The target is a MoaD/ThiS family protein from Chloroflexota.

Target sequence: MAPLHEVWIPPVHRDLTAGEERVQIEAATVGEIVAALDRRFPGMAARLTQGDALRPGIAVAVNGVISTRGLRQRLNEPCEIHFVPAISGGSASSA

Starting binder sequence: NRNYSKKELDKIYEKSLEAIQKVQEAMAAGASAEVLERLLKEFNRVRSELQEVLRYVRSYLLQYVAMNMLRVRKRLRAAIARAKAAQ

Predicted structure:
């Protein structure tokens, strides 16, 4: 069984979760977290991703540490997950 | 002098995210220099509050947000200068 994570919902997306601040999600990767969020709260993946990646302006923190692997980040034990505005504003400015 | 509760940390985290969003939306909308200057004052208040928390709390998440606010402020100041030059 994949580990059970505590996923913090940013305030701007709580319209999709009916006000829930935190949800528990079983997942082996961050990508699986987003997929599970979207199944439970339709529209969440569109808020967080663009194609196969986090949106350029979004980063993910795993136990308070910003991940460099985005959706591919493995989650091998229960974690606390935050989605936050990214410092770089996305790769579009550097592309 | 401070032990911050998780609720207090969550609150400053949320305020900081909202401050970033307000500024980015106003810049994208082409807001006037006057509007942007008011937003800069509020942005600085929130940033100061976050920096005070960071004097006492070790949080990579909050540090990341604080660094993002520095970049946003630089862009906001540039946007203010451009808006004034266009007047």
């Amino acid at each position: 069984m994949a580990p059970l994570h505590e996923v913090w919902i940013p305030p701007v997306h709580r319209d999709l979760t009916a006000g829930e601040e935190r949800v528990q999600i079983e997942a082996a990767t961050v990508g699986e977290i987003v997929a599970a969020l979207d199944r439970r709260f339709p529209g969440m993946a569109a808020r967080l991703t663009q194609g196969d990646a986090l949106r350029p302006g979004i980063a993910v923190a795993v136990n308070g540490v910003i991940s460099t692997r985005g959706l591919r980040q493995r989650l091998n034990e229960p974690c606390e997950i935050h989605f936050v505005p990214a410092i770089s504003g996305g790769s579009a400015s550097s592309a | 002098n401070r032990n911050y509760s998780k609720k207090e940390l969550d609150k400053i985290y949320e305020k900081s995210l909202e401050a970033i969003q307000k500024v980015q939306e106003a810049m994208a909308a082409g807001a006037s220099a006057e509007v942007l200057e008011r937003l800069l004052k509020e942005f600085n208040r929130v940033r100061s509050e976050l920096q005070e928390v960071l004097r006492y709390v070790r949080s990579y998440l909050l540090q990341y947000v604080a660094m993002n606010m520095l970049r946003v402020r630089k862009r906001l100041r540039a946007a203010i200068a451009r808006a004034k030059a266009a007047q």

Nothing here is measured in a lab: the structures and the effect of each edit are all computed predictions.

The first mutant changes Y to R at position 64 of the starting binder, the initial reference. The tyrosine lies against target I66, V84, A86 and I87 and hydrogen bonds to the I87 backbone. The edit is predicted to be strongly deleterious. No reliable pose emerges, probably because a flexible, charged side chain replaces the ring poorly on this nonpolar patch.

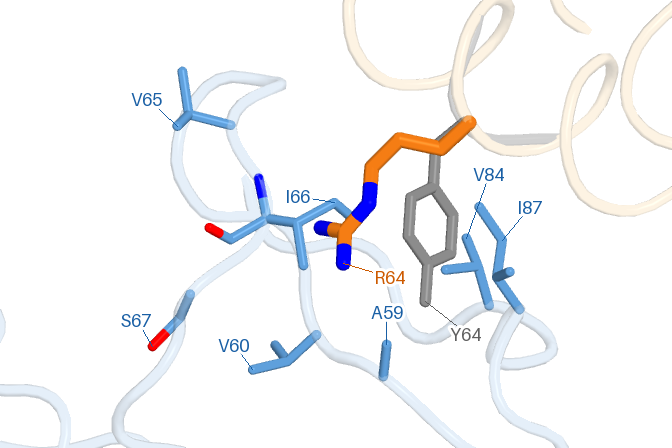
Y (gray) to R (orange) at position 64, laid onto the reference pose, with target residues including I66, V84 and I87 in blue. In every panel, a dashed line is a polar contact in that particular model; some don't hold up in repeat predictions, and the text doesn't count them.

E to R at position 14 reverses a charge in helix 1, where the glutamate touches target W8 and pairs with target R14. The predicted effect is neutral, and the reference stays. The new arginine pairs with target E21, so one salt bridge may substitute for another.

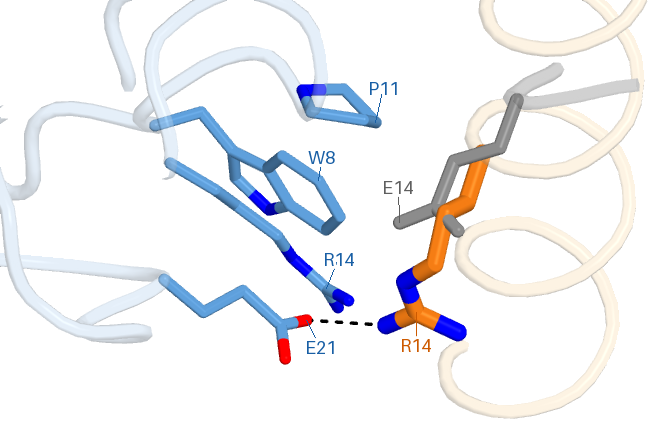
E to R at position 14, with target W8, P11, R14 and E21.

Y to G at position 64 removes the helix 3 ring that covers target I66, V84, A86 and I87. This is a far poorer predicted binder. Again it cannot be placed with confidence, which suggests that losing the tyrosine is damaging even without an added charge.

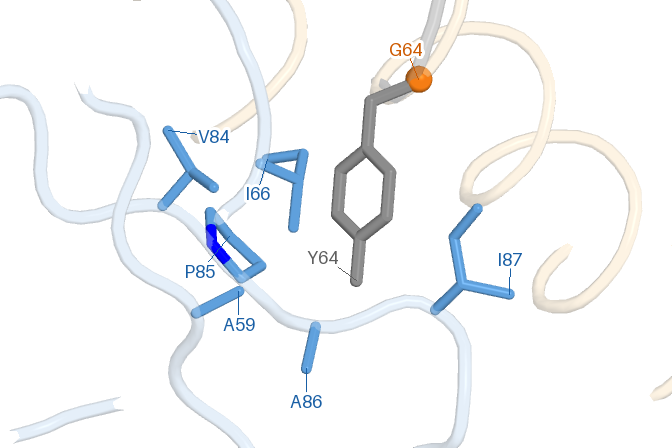
Y to G at position 64, laid onto the reference pose, with target I66, V84 and I87.

N to A at position 68 removes a helix 3 amide that touches target I87 and hydrogen bonds to the backbone of target P85 and A86. The edit is predicted to be beneficial, and this mutant becomes the reference. Alanine only grazes I87, but binder Y64 now contacts P85 and bonds to its backbone. The smaller residue may let the tyrosine settle more favorably.

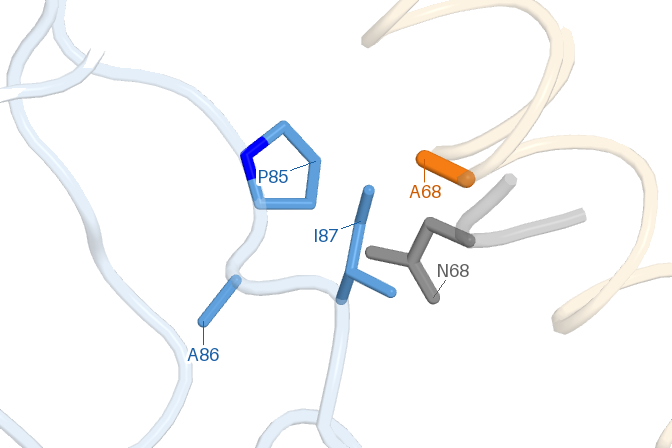
N to A at position 68, with target P85, A86 and I87.

E to L at position 14 gives up the glutamate's salt bridge to target R14. It is predicted to be neutral and is not kept. Leucine just brushes target P11, the pose shifts, and binder D10 takes up the pairing with target R14, which may offset the loss.

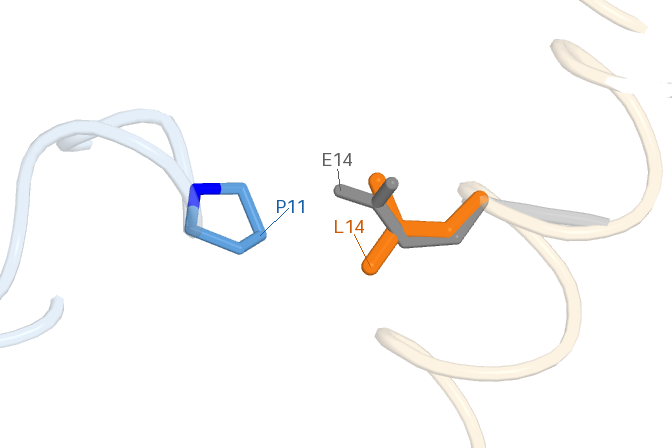
E to L at position 14 beside target P11, with the old binder laid onto the new pose.

The next mutant combines Y to K at position 60, R to D at position 71 and K to R at position 74, all in helix 3. Binder Y60 skims target G64 and V65, R71 touches target I87 and bonds to its backbone, and K74 has no lasting contact. The result is a far better predicted binder and the new reference. D71 lies against target I87 and S88 and bonds to the S88 backbone, while K60 and R74 remain peripheral. The reach to S88 may outweigh contacts lost at binder L61 and Y64, but no single edit can take the credit.

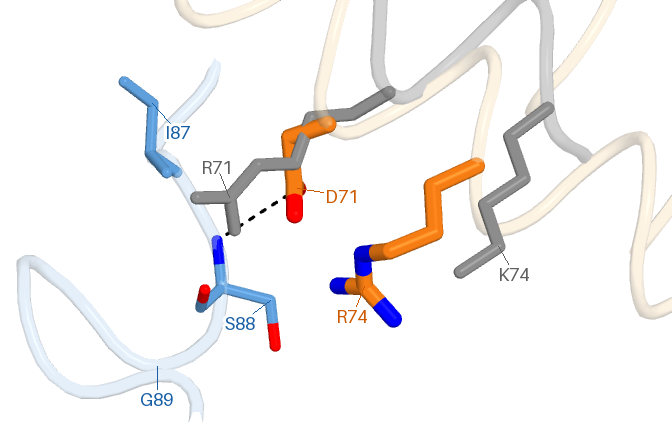
R to D at position 71 and K to R at position 74, with target I87, S88 and G89.

Y to F at position 64 removes only the hydroxyl from a residue that touches target I66, V84 and I87 and bonds to the backbone of P85 and I87. Predicted binding is much poorer. Phenylalanine keeps the nonpolar contacts but loses the hydrogen bonds, so the ring alone appears insufficient.

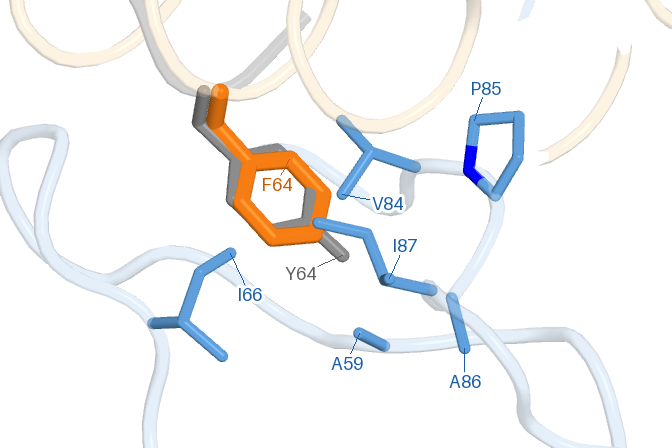
Y to F at position 64, with target I66, V84, P85 and I87.

Q to A at position 21 shortens a helix 1 side chain that rests on target V12. This edit is predicted to be beneficial and joins the reference. Alanine hardly reaches V12, and no new contact explains the gain. It may avoid the cost of holding a flexible, polar group against a nonpolar one.

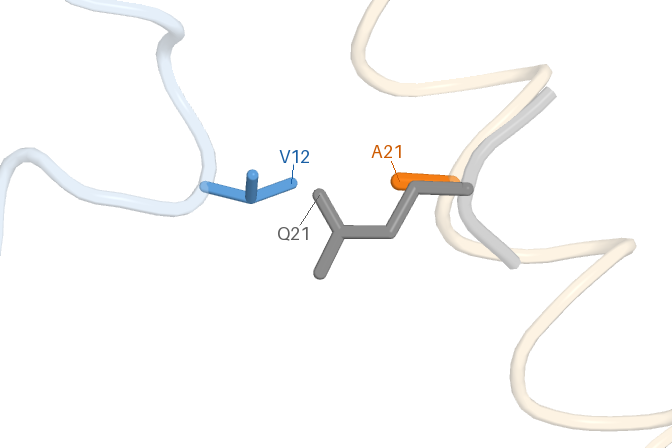
Q to A at position 21, with target V12.

I to A at position 20 trims the neighboring residue, which sits against target P85. The mutant is a far poorer predicted binder. Alanine still meets P85, but in a different pose, suggesting that the bulk of isoleucine helps set how helix 1 lies on the target.

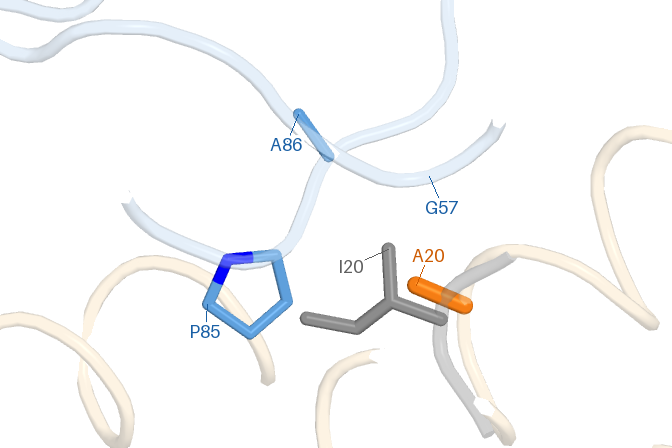
I to A at position 20 near target G57, P85 and A86, with the old binder laid onto the new pose.

Y to S at position 13 takes a helix 1 ring away from target H82 and V84. The prediction is strongly deleterious. Serine holds no stable contact and is probably too short to reach this strand.

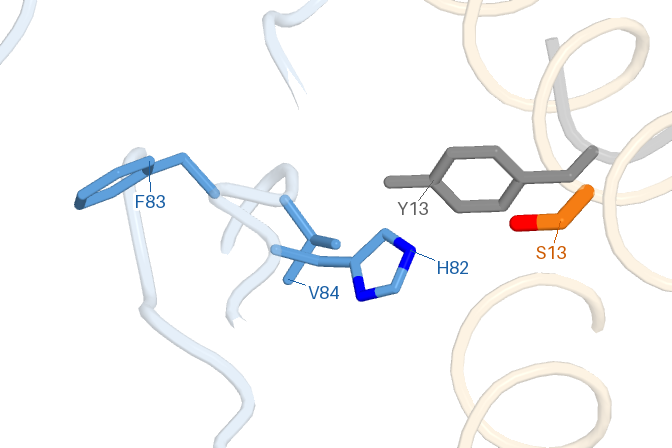
Y to S at position 13, with target H82, F83 and V84.

Y to E at position 13, I to L at position 20 and D to L at position 71 come together. In the reference, Y13 touches target H82 and V84, I20 touches target P85, and D71 touches target I87 and bonds to S88. The combination is predicted to bind far more poorly. E13 bonds to H82 and meets target W8 but leaves V84, L20 stays on P85, and L71 keeps I87 without bonding to S88. Losing the ring is a plausible cause, given the serine mutant, but the edits are not separated.

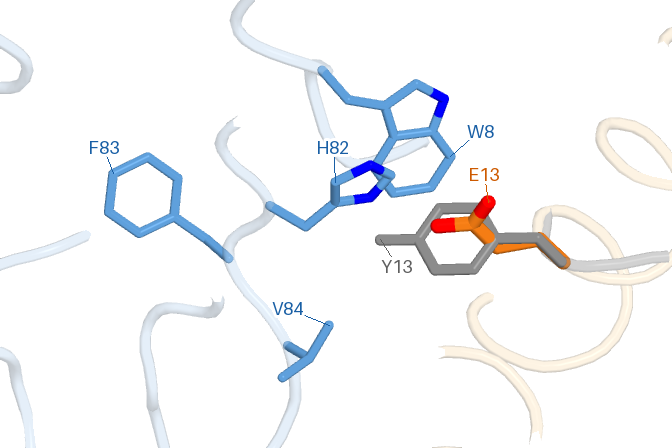
Y to E at position 13, with target W8, H82 and V84.

Another mutant carries K to H at position 6, D to V at position 10 and A to N at position 68. Binder K6 lightly touches target W8 and E80, D10 rests on W8 and pairs with target R22, and A68 contacts target I87. Together the edits are predicted to be deleterious. H6 and V10 stay by W8, but the salt bridge is gone. N68 regains its bonds to target P85 and A86 while binder Y64 loses its bond to P85. This fits competition between positions 64 and 68, though the other edits may contribute.

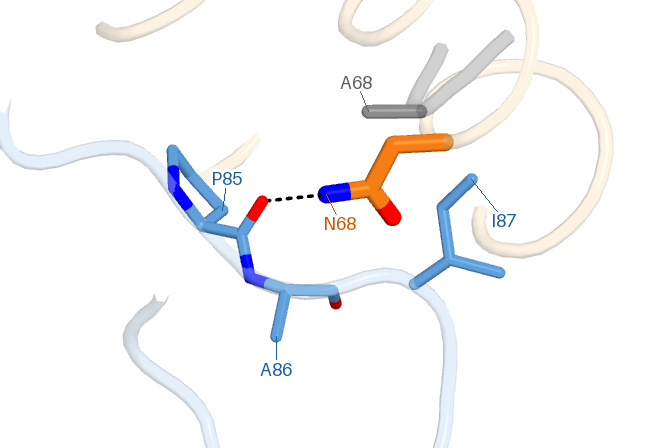
A to N at position 68, with target P85, A86 and I87.

L to Q at position 61 puts an amide where a helix 3 leucine leans on target H82. A much poorer predicted binder results. Glutamine still touches H82 and even hydrogen bonds to it, but the pose shifts and binder Y13 loses target V84. A nonpolar side chain here probably helps keep both helices seated.

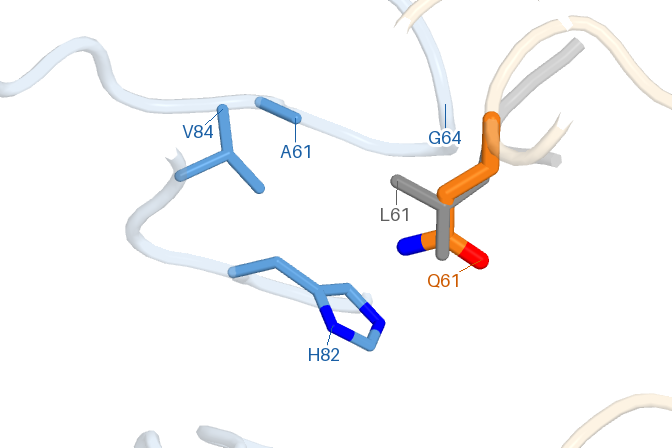
L to Q at position 61, with target A61, G64, H82 and V84.

L to E at position 17 alters the helix 1 residue lying against target P11 and P85. It is predicted to be deleterious. Glutamate reaches both prolines, so the likely cost is partly burying a charge beside rings that cannot donate hydrogen bonds.

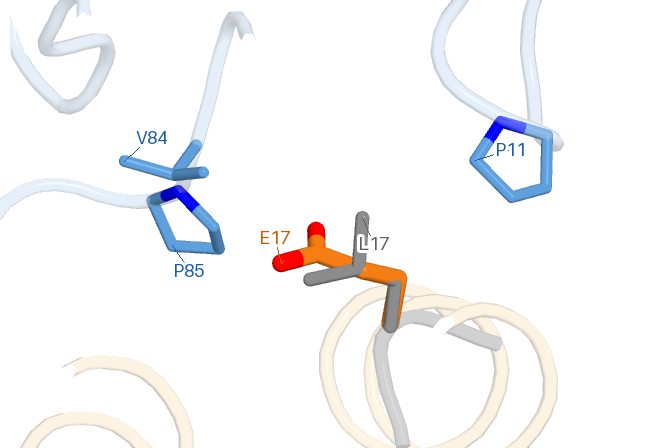
L to E at position 17, with target P11, V84 and P85.

M to W at position 67 enlarges a helix 3 side chain in contact with target I87. Predicted binding is about the same, and methionine stays. Tryptophan only skims I87, so its extra surface seems to go unused.

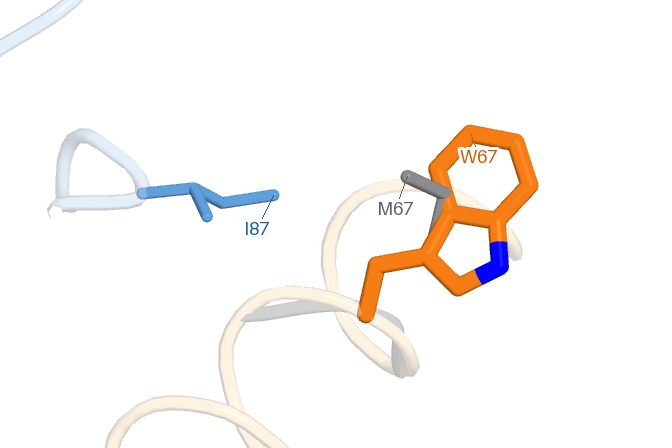
M to W at position 67, with target I87.

R to L at position 74 replaces an arginine that scarcely reaches target S88. The edit is predicted to be neutral and is not carried forward. Leucine makes no persistent contact, consistent with a position that contributes little.

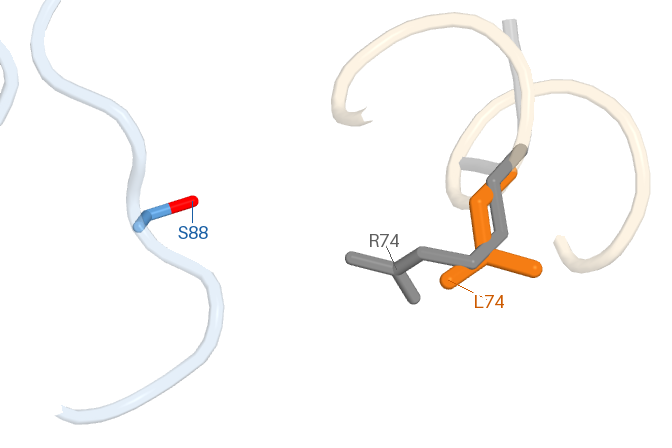
R to L at position 74, with target S88.

E to Q at position 14 neutralizes a glutamate that touches target P11, pairs with target R14 and lies near the like charge of target E21. This mutant is a poorer predicted binder. Glutamine keeps P11, but the salt bridge becomes a hydrogen bond. Charge seems to matter here, perhaps because no substitute salt bridge forms, as one does with arginine or leucine in earlier references.

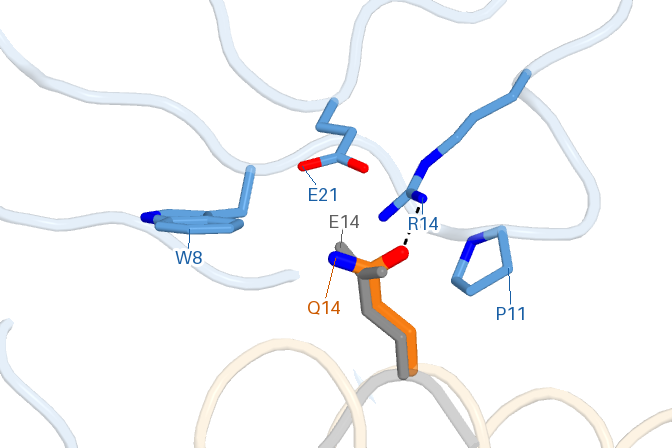
E to Q at position 14, with target P11, R14 and E21.

E to D at position 14 shortens that same side chain amid target P11, R14 and E21. The edit is predicted to be beneficial and enters the reference. Aspartate keeps the P11 contact and the salt bridge and remains near E21, so the contacts do not explain the gain. A shorter side chain may lose less freedom on pairing.

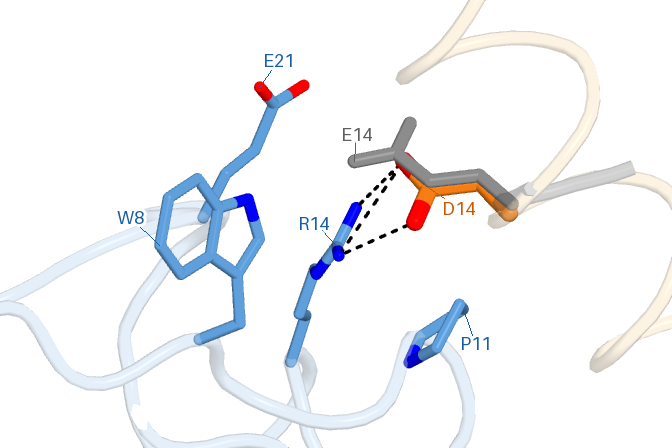
E to D at position 14, with target P11, R14 and E21.

L to P at position 17 replaces the leucine that spans target P11 and P85. The predicted effect is strongly deleterious. Proline retains P11 but loses P85, and with no backbone NH it probably also disturbs helix 1.

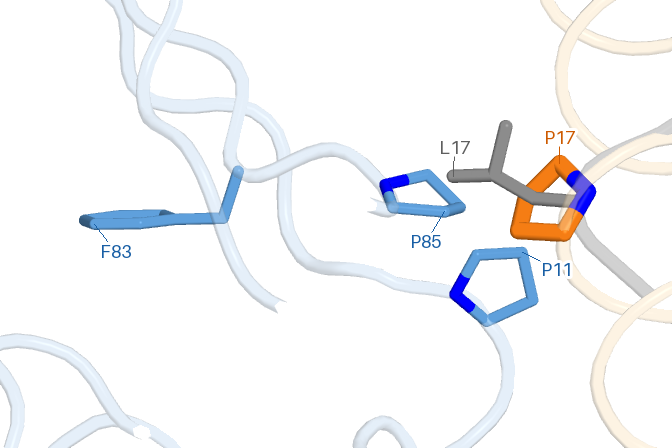
L to P at position 17, with target P11, F83 and P85.

The best design carries E to D at position 14, Q to A at 21, Y to K at 60, N to A at 68, R to D at 71 and K to R at 74. It is a far better predicted binder than the start, with a confidently modelled interface.

Final binder sequence: NRNYSKKELDKIYDKSLEAIAKVQEAMAAGASAEVLERLLKEFNRVRSELQEVLRYVRSKLLQYVAMAMLDVRRRLRAAIARAKAAQ

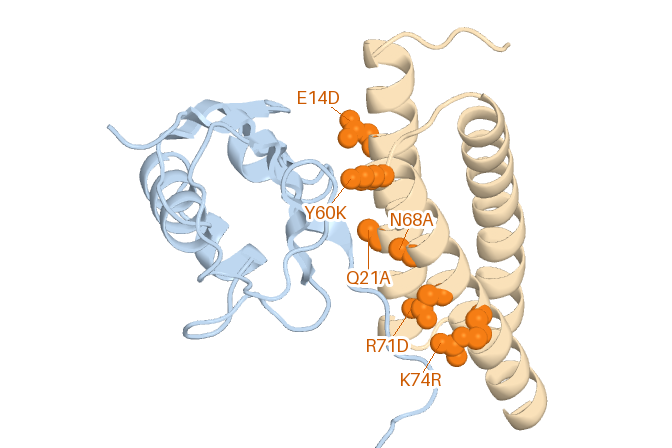
The final complex, with the target pale blue, the binder pale orange and side chains that differ from the start as orange spheres.

The predictions favor a binder that covers the target's H82 to I87 stretch and nearby P11 with aromatic and nonpolar side chains. Binder position 64 needs tyrosine, with its ring on target I66, V84 and I87 and its hydroxyl bonded to the backbone. Binder Y13 and L61 cover target H82, while binder L17 and I20 cover target P85. The smaller, polar or charged replacements tried at these positions all lower predicted binding, even when they add a hydrogen bond, as does proline at 17.

Around this core, the predictions favor alanine over the original amides at binder positions 21 and 68, and a short acid at 14 facing target R14. Aspartate at binder position 71, bonded to target S88, is worth keeping, although its benefit is seen only alongside K60 and R74. Extra bulk at 67 and a nonpolar side chain at 74 bring no predicted gain.